Engineer: How does a binder grip a site where charged side chains and exposed loop backbone surround a few hydrophobic groups? The target is Protein hcp1 from Streptomyces smaragdinus, and the design is an 89-residue minibinder.

Target: MAAEHEQPGVSGTYFLQIDGIPGTSTNIRHQREIEIESYSLGVMTAEAVPGGGGGGGAGKPEFIDFSFTKAPDSTSPLIFKSAVTGTHHKKAVLTADKGGDQPQTYLKITMEDVIVSGFSTSGQSEDSSSEEVSLDYGKITMSSLAPDGTFVTTCWNRKTAKAC

Starting binder: DKKLNLLAAFIRVLRDVEFGGEFTEEKLLEELEALFGDELSEKQAKEIAKIGIEYAKKKGLLKNFNFNNFDEKEFLSFIEKLYKKVILQ

Predicted structure:
């Protein structure tokens, strides 16, 4: 079958859109997005200890900043400026694709009301340099591809403490 | 580069359609603002959005889009003509 011919052994590819900071990607699916090497996102909810009763519900969720790594490029000074000036970006969107010639997006994370909360860059003369960036966000939407081909989506607004 | 920003704005709306959304003037205007900021006048943005929705209607892209069946050459030609008509002029 044509869709089953062997593809190069490339794992998923990650792209990040940050409104106001055009990236260098020329991939038509990800035009002007930032190609990133890795990302991290997390949330924890501290639950009441056993025997709990009485006051309040479960603990509130604790979100960590979205963080990612990238190679230095022309976006580096733009991201640096954003961090030092505290610029608000309306949106940042991570997408993760798999499959070579006919990529399928399997994860989309949309962050809204975004600030660059951290930026560090380091270089070595003999190796690839790497930069680590953190984004703080007010609202997050996660969409993931299910086995049946549909997307499952959940949204949380941190400013209102409500689902969207 | 303004032509690349124009291209990216359309692609972002079309990608949203691929995920089950709809191509609308409001979405295109939002992406134009995100990519151009103050480098595009309100008049230019509205004209681009009007032409863009007409293109999407004509090509059947308002609610159905698949990058794997996309006529990329024709689309890039459309973007080039739109850039020359509204932004370069």
């Amino acid at each position: 079958m044509a869709a089953e011919h062997e593809q190069p052994g490339v794992s998923g590819t990650y792209f990040l859109q940050i409104d106001g900071i055009p990236g260098t990607s020329t991939n038509i699916r990800h035009q002007r997005e930032i190609e990133i090497e890795s990302y991290s996102l997390g949330v924890m909810t501290a639950e009441a200890v056993p025997g709990g009763g009485g006051g309040g519900g479960a603990g509130k969720p604790e979100f960590i900043d979205f963080s990612f790594t990238k190679a230095p490029d022309s976006t580096s000074p733009l991201i640096f400026k954003s961090a030092v000036t505290g610029t608000h970006h309306k949106k940042a969107v991570l997408t993760a694709d798999k499959g070579g010639d006919q990529p399928q997006t399997y994860l989309k994370i949309t962050m809204e009301d975004v600030i660059v909360s951290g930026f560090s860059t380091s270089g070595q003369s003999e190796d690839s340099s790497s930069e680590e960036v953190s984004l703080d966000y007010g609202k997050i939407t996660m969409s993931s591809l299910a086995p049946d081909g549909t997307f499952v989506t959940t949204c949380w607004n941190r400013k209102t403490a409500k689902a969207c | 580069d303004k032509k690349l920003n124009l291209l990216a704005a359309f692609i972002r709306v079309l990608r949203d359609v691929e995920f089950g959304g709809e191509f609308t003037e409001e979405k295109l205007l939002e992406e134009l603002e995100a990519l151009f900021g103050d480098e595009l006048s309100e008049k230019q943005a509205k004209e681009i959005a009007k032409i863009g929705i007409e293109y999407a209607k004509k090509k059947g892209l308002l609610k159905n889009f698949n990058f794997n069946n996309f006529d990329e050459k024709e689309f890039l030609s459309f973007i080039e003509k739109l850039y020359k008509k509204v932004i370069l002029q």

Analyst: The structures and binding outcomes are all predictions, with no experimental measurements behind them. I mark target residues as such; all others are the binder's.

Engineer: Does p.Phe67Tyr + p.Asn68Tyr + p.Phe70Val improve affinity?

Analyst: No, predicted affinity drops sharply. In this binder loop, Tyr68 trades a hydrogen bond to target Arg29 for bonds to the backbone of target Gln102 and Pro103. Positions 67 and 70, plus Ile11, lose touch with target Ile28. The starting design stays.

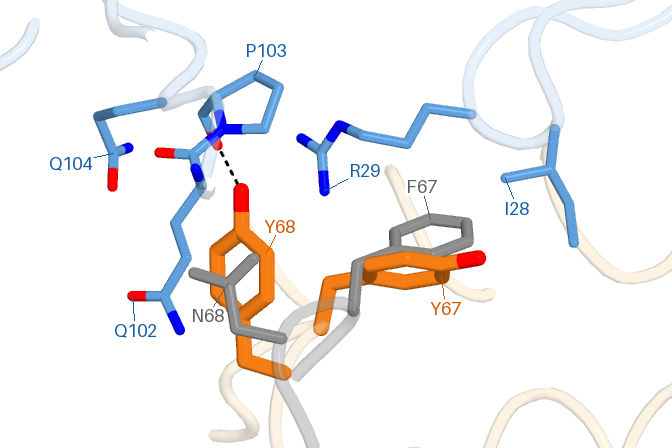
Changes p.Asn68Tyr + p.Phe67Tyr near target Ile28, Arg29 and Gln102, with old side chains gray, new ones orange and target residues blue. Dashes in these pictures mark polar contacts in a single prediction; the discussion ignores those that don't recur across predictions.

Engineer: Would p.Leu4Lys + p.Glu33Asp + p.Ala34Gly be a step backward?

Analyst: No, a predicted step forward, making this the best design so far. Lys4 still lies against target Arg32, and Asp33 still pairs with target Lys90. In helix 2, Gly34 sheds contact with target Asp19 but keeps its backbone bond to target Gly20. Arg12 gains bonds to target Gln31 and Glu33, perhaps reflecting better seating.

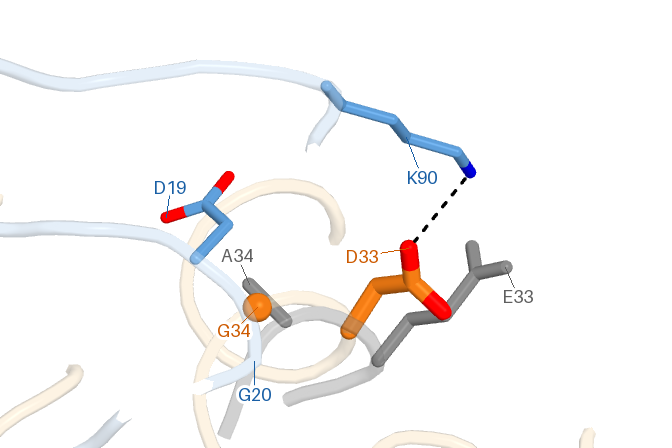
Changes p.Ala34Gly + p.Glu33Asp near target Asp19, Gly20 and Lys90.

Engineer: Is p.Leu7Met + p.Phe19Ile + p.Gly34Asp likely to strengthen binding?

Analyst: No, it is predicted to weaken it greatly. In helix 1, Met7 loses target Ile28 and Ile19 loses target Thr105. Asp34 puts a negative charge beside target Asp19, plausibly causing repulsion.

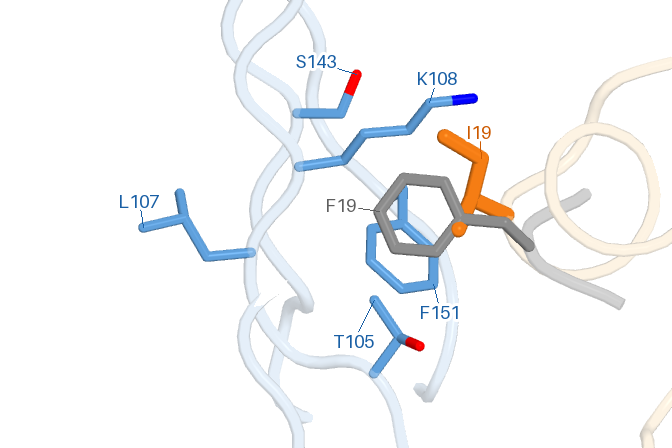
Change p.Phe19Ile near target Thr105, Lys108 and Phe151.

Engineer: Identify the impact of p.Phe19Ser + p.Leu35Phe + p.Glu72Lys.

Analyst: Computed binding strength decreases. Ser19 hydrogen-bonds to target Lys108 but leaves target Thr105. Phe35 and Lys72 add packing, yet Arg12 loses both its bonds to the target backbone, which may outweigh that.

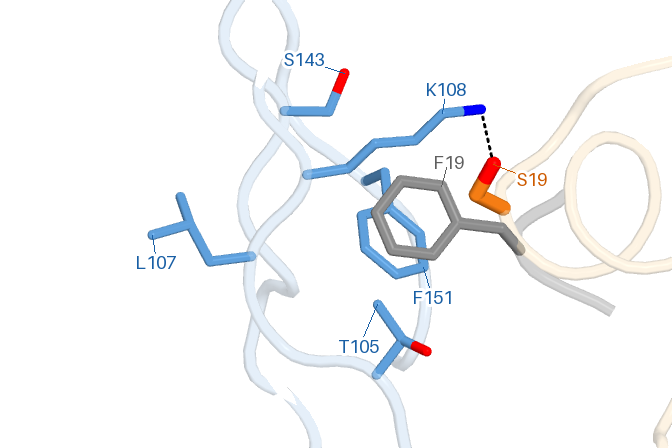
Change p.Phe19Ser near target Thr105, Lys108 and Phe151.

Engineer: Characterise the outcome of p.Arg15Ser + p.Phe19His + p.Glu30Lys.

Analyst: Severely impaired binding is predicted. Short Ser15 forfeits arginine's links from helix 1 to target Arg29, Asp97 and Thr105. His19 loses target Lys108, and reversing the charge at 30 removes a salt bridge to target Lys91.

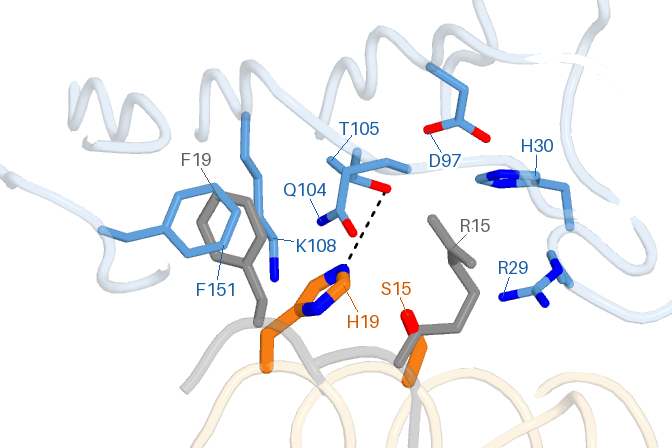
Changes p.Phe19His + p.Arg15Ser near target Arg29, Asp97, Thr105 and Lys108.

Engineer: Does p.Asp1Glu + p.Phe19Glu + p.Phe67Leu improve affinity?

Analyst: Yes, modelled affinity improves, and this becomes the best design so far. Glu19 gives up target Thr105 but forms a salt bridge with target Lys108 while still resting against target Phe151. Glu1 remains peripheral, and Leu67 keeps target Arg29 but loses target Ile28. The new charge pair is a plausible cause, though no change is isolated.

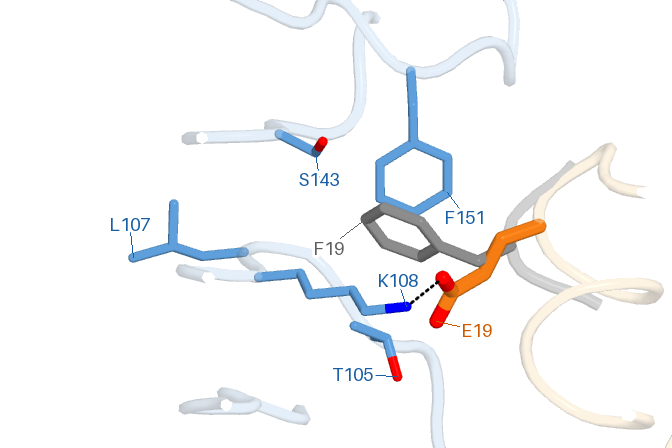
Change p.Phe19Glu near target Thr105, Lys108 and Phe151.

Engineer: Would p.Arg12Ile + p.Glu30Asp + p.Gly34Trp set that design back?

Analyst: Yes, predicted binding worsens greatly, with no reliable placement of the binder. Isoleucine cannot reproduce Arg12's hydrogen bonds or its salt bridge to target Glu33, and tryptophan may crowd target Gly20, but the new contacts are unknown.

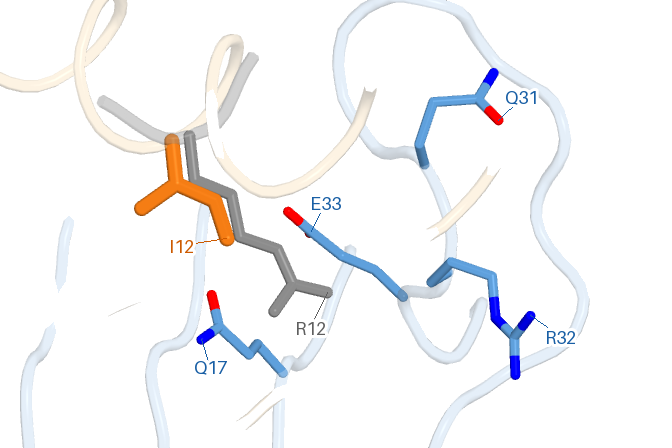
Change p.Arg12Ile near target Gln17, Gln31, Arg32 and Glu33.

Engineer: Is p.Arg15Phe + p.Gly34Asp + p.Asn68Phe likely to strengthen binding?

Analyst: No, much weaker binding is expected, and the docking is uncertain. Beforehand, Arg15 bonds to target Arg29, His30, Glu33 and Thr95, and Asn68 to the backbone of target Pro103. Phenylalanine side chains offer no such polar bonds.

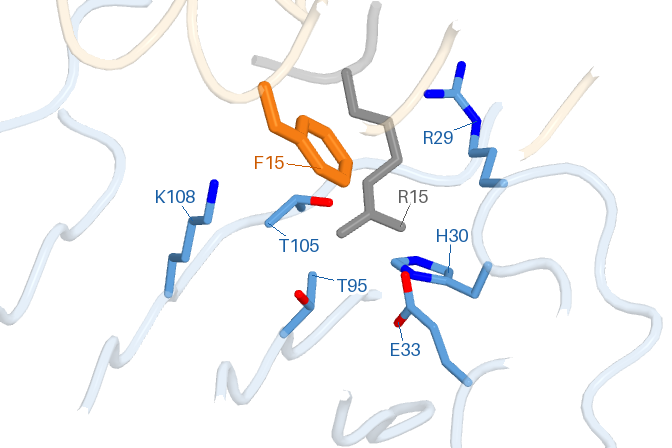
Change p.Arg15Phe near target Arg29, His30, Glu33 and Thr95.

Engineer: What is the impact of p.Ile11Phe + p.Leu35Tyr + p.Asn68Ser?

Analyst: Computed binding strength falls steeply. Phe11 keeps the same partners, while Ser68 only grazes target Gln102. Tyr35 bonds to the backbone of target Gln31 as Arg12 loses its bonds there and at target Arg32, suggesting that the ring displaces the arginine.

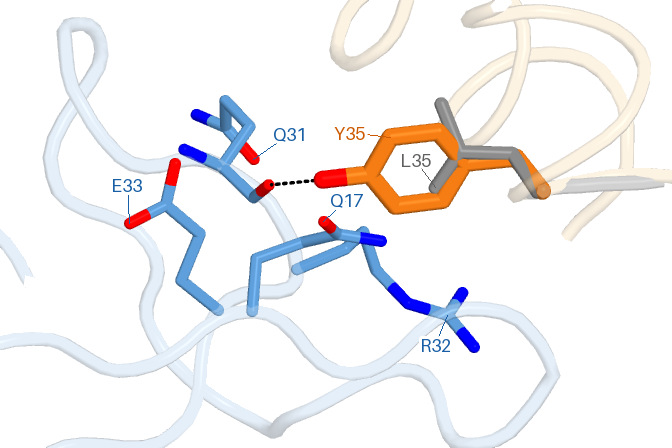
Change p.Leu35Tyr near target Gln31 and Arg32.

Engineer: Characterise the outcome of p.Glu1Ala + p.Arg15Gln + p.Asp16Gln.

Analyst: Greatly impaired binding, as modelled. Gln15 holds target Arg29 but loses target His30, Glu33 and Thr95. Positions 1 and 16 give up only faint contacts, so the lost arginine network is the likeliest cause.

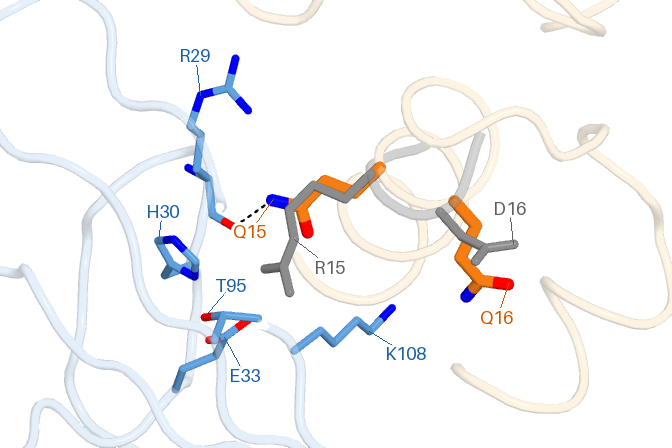
Changes p.Arg15Gln + p.Asp16Gln near target Arg29, Glu33 and Lys108.

Engineer: Does p.Arg15Lys + p.Leu35Pro + p.Glu72Ser improve affinity?

Analyst: No, predicted affinity plunges. Lys15 preserves most of arginine's bonds, though not the one to target Thr95, and Ser72 stays marginal. The binder shifts, and Ile11 leaves target Ile28 and Arg29. Proline may distort helix 2, so lysine cannot be singled out.

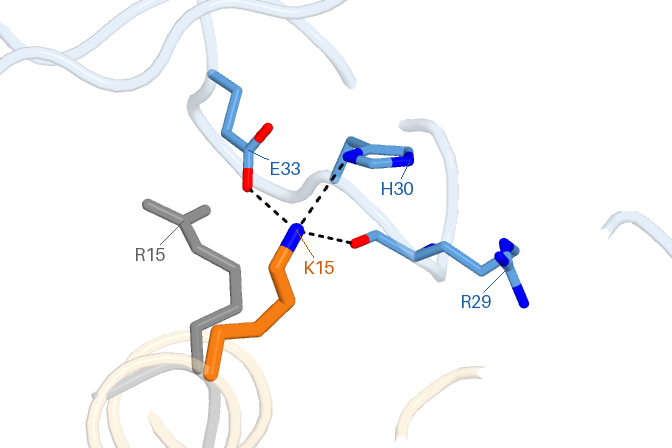
Change p.Arg15Lys near target Arg29, His30 and Glu33, with the old binder overlaid on the new pose.

Engineer: Would p.Leu7Phe + p.Arg15Glu + p.Leu35Val be a step backward?

Analyst: Yes, modelled binding is far worse. Phe7 keeps its partners and Val35 remains peripheral. Glu15 merely leans on target Arg29, losing every polar bond, and its charge probably suits target Glu33 poorly. Arg12 also loses its bridge to that residue.

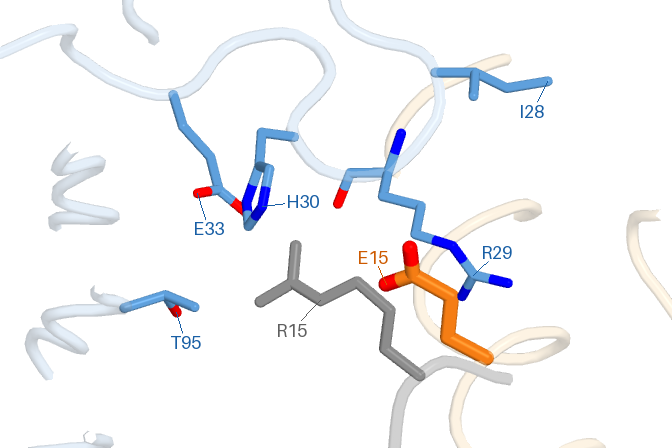
Change p.Arg15Glu near target Arg29, His30, Glu33 and Thr95.

Engineer: Is p.Lys4Glu + p.Ile11Glu + p.Glu19Val likely to strengthen binding?

Analyst: No, a large weakening is predicted. Glu4 gains a salt bridge to target Arg32, but Val19 loses the one to target Lys108. Glu11 surrenders isoleucine's packing against target Ile28 and Arg29, leaving a charge beside a hydrophobic side chain.

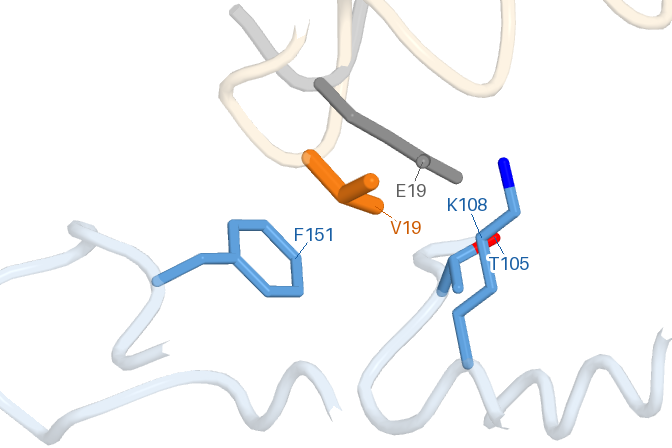
Change p.Glu19Val near target Thr105, Lys108 and Phe151.

Engineer: Identify the impact of p.Arg12Gln + p.Glu31Lys + p.Leu67Gln.

Analyst: Expected binding strength decreases sharply, and no trustworthy complex emerges. Gln12 lacks the charge to pair with target Glu33, Lys31 could repel target Lys91, formerly its salt-bridge partner, and Gln67 replaces a hydrophobic contact with target Arg29.

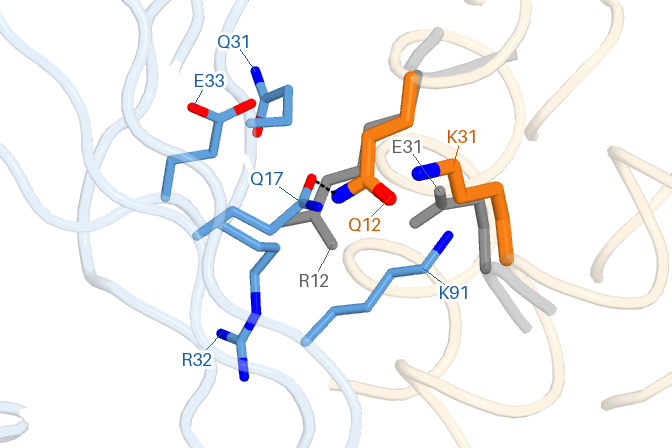
Changes p.Arg12Gln + p.Glu31Lys near target Gln17, Glu33 and Lys91.

Engineer: Characterise the outcome of p.Lys4Asp + p.Arg12Tyr + p.Glu31Trp.

Analyst: Heavily impaired binding is predicted, with geometry too uncertain to read. Asp4 shortens a side chain lying against target Arg32, and aromatics at 12 and 31 cannot supply the salt bridges to target Glu33 and Lys91.

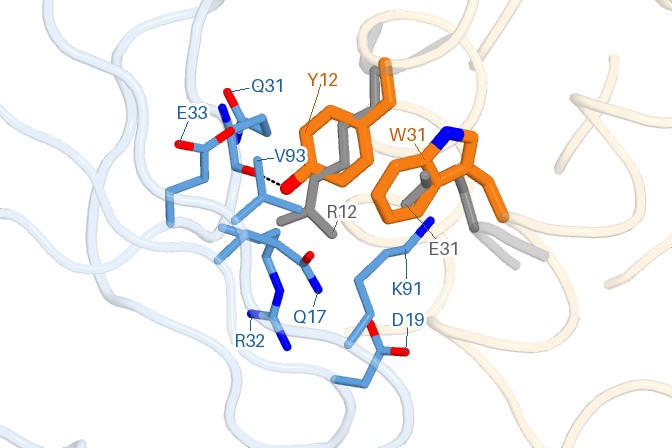
Changes p.Arg12Tyr + p.Glu31Trp near target Gln17, Glu33 and Lys91.

Engineer: Does p.Arg15Asn + p.Glu18Asp + p.Glu72Asp improve affinity?

Analyst: No, computed affinity drops greatly. Asp18 still pairs with target Arg29, and Asp72 loses only a glancing contact. Asn15 retains just the backbone bond to target Arg29, probably lacking the reach and charge for the rest.

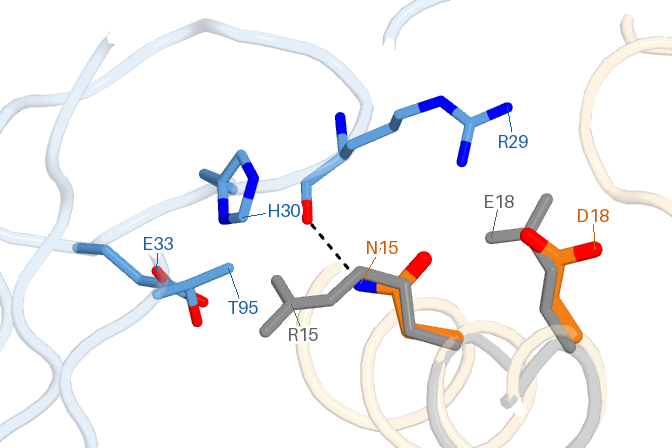
Changes p.Arg15Asn + p.Glu18Asp near target Arg29, His30, Glu33 and Thr95.

Engineer: Which design is best overall?

Analyst: The one carrying p.Leu4Lys + p.Glu33Asp + p.Ala34Gly and p.Asp1Glu + p.Phe19Glu + p.Phe67Leu. It is predicted to bind better than the start, through a confidently modelled interface.

Final binder: EKKKNLLAAFIRVLRDVEEGGEFTEEKLLEELDGLFGDELSEKQAKEIAKIGIEYAKKKGLLKNFNLNNFDEKEFLSFIEKLYKKVILQ

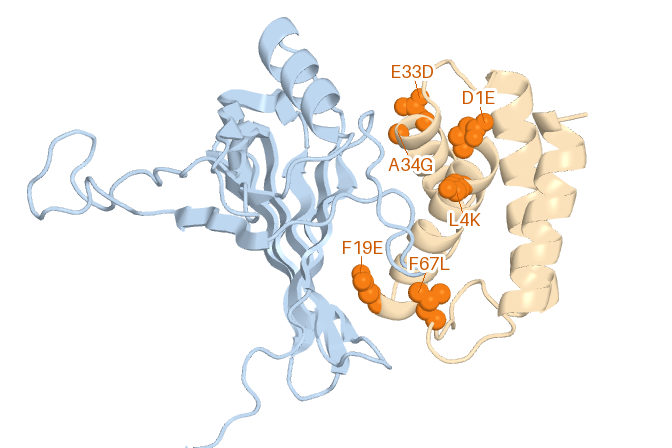
The final complex, with the target pale blue, the binder pale orange and side chains that differ from the start as orange spheres.

Engineer: What does this target want from a binder?

Analyst: The predictions favor arginines at 12 and 15, long cationic donors that reach the backbone of the target's Arg29–Arg32 loop and pair with target Glu33. They favor hydrophobic Leu7 and Ile11 against target Ile28, and Asn68 bonding to the backbone of target Pro103. Acids meet the surrounding positive charges: Glu18 at target Arg29, Glu19 at target Lys108, and Glu30 and Glu31 at target Lys91. A small residue at 34 suits the backbone contact with target Gly20.

Every step bundles several changes, so individual preferences remain inferences. Still, the predictions argue against replacing either arginine, charging position 11, reversing the acids at 30 or 31, placing bulk or an acid at 34, or putting an aromatic or proline at 35.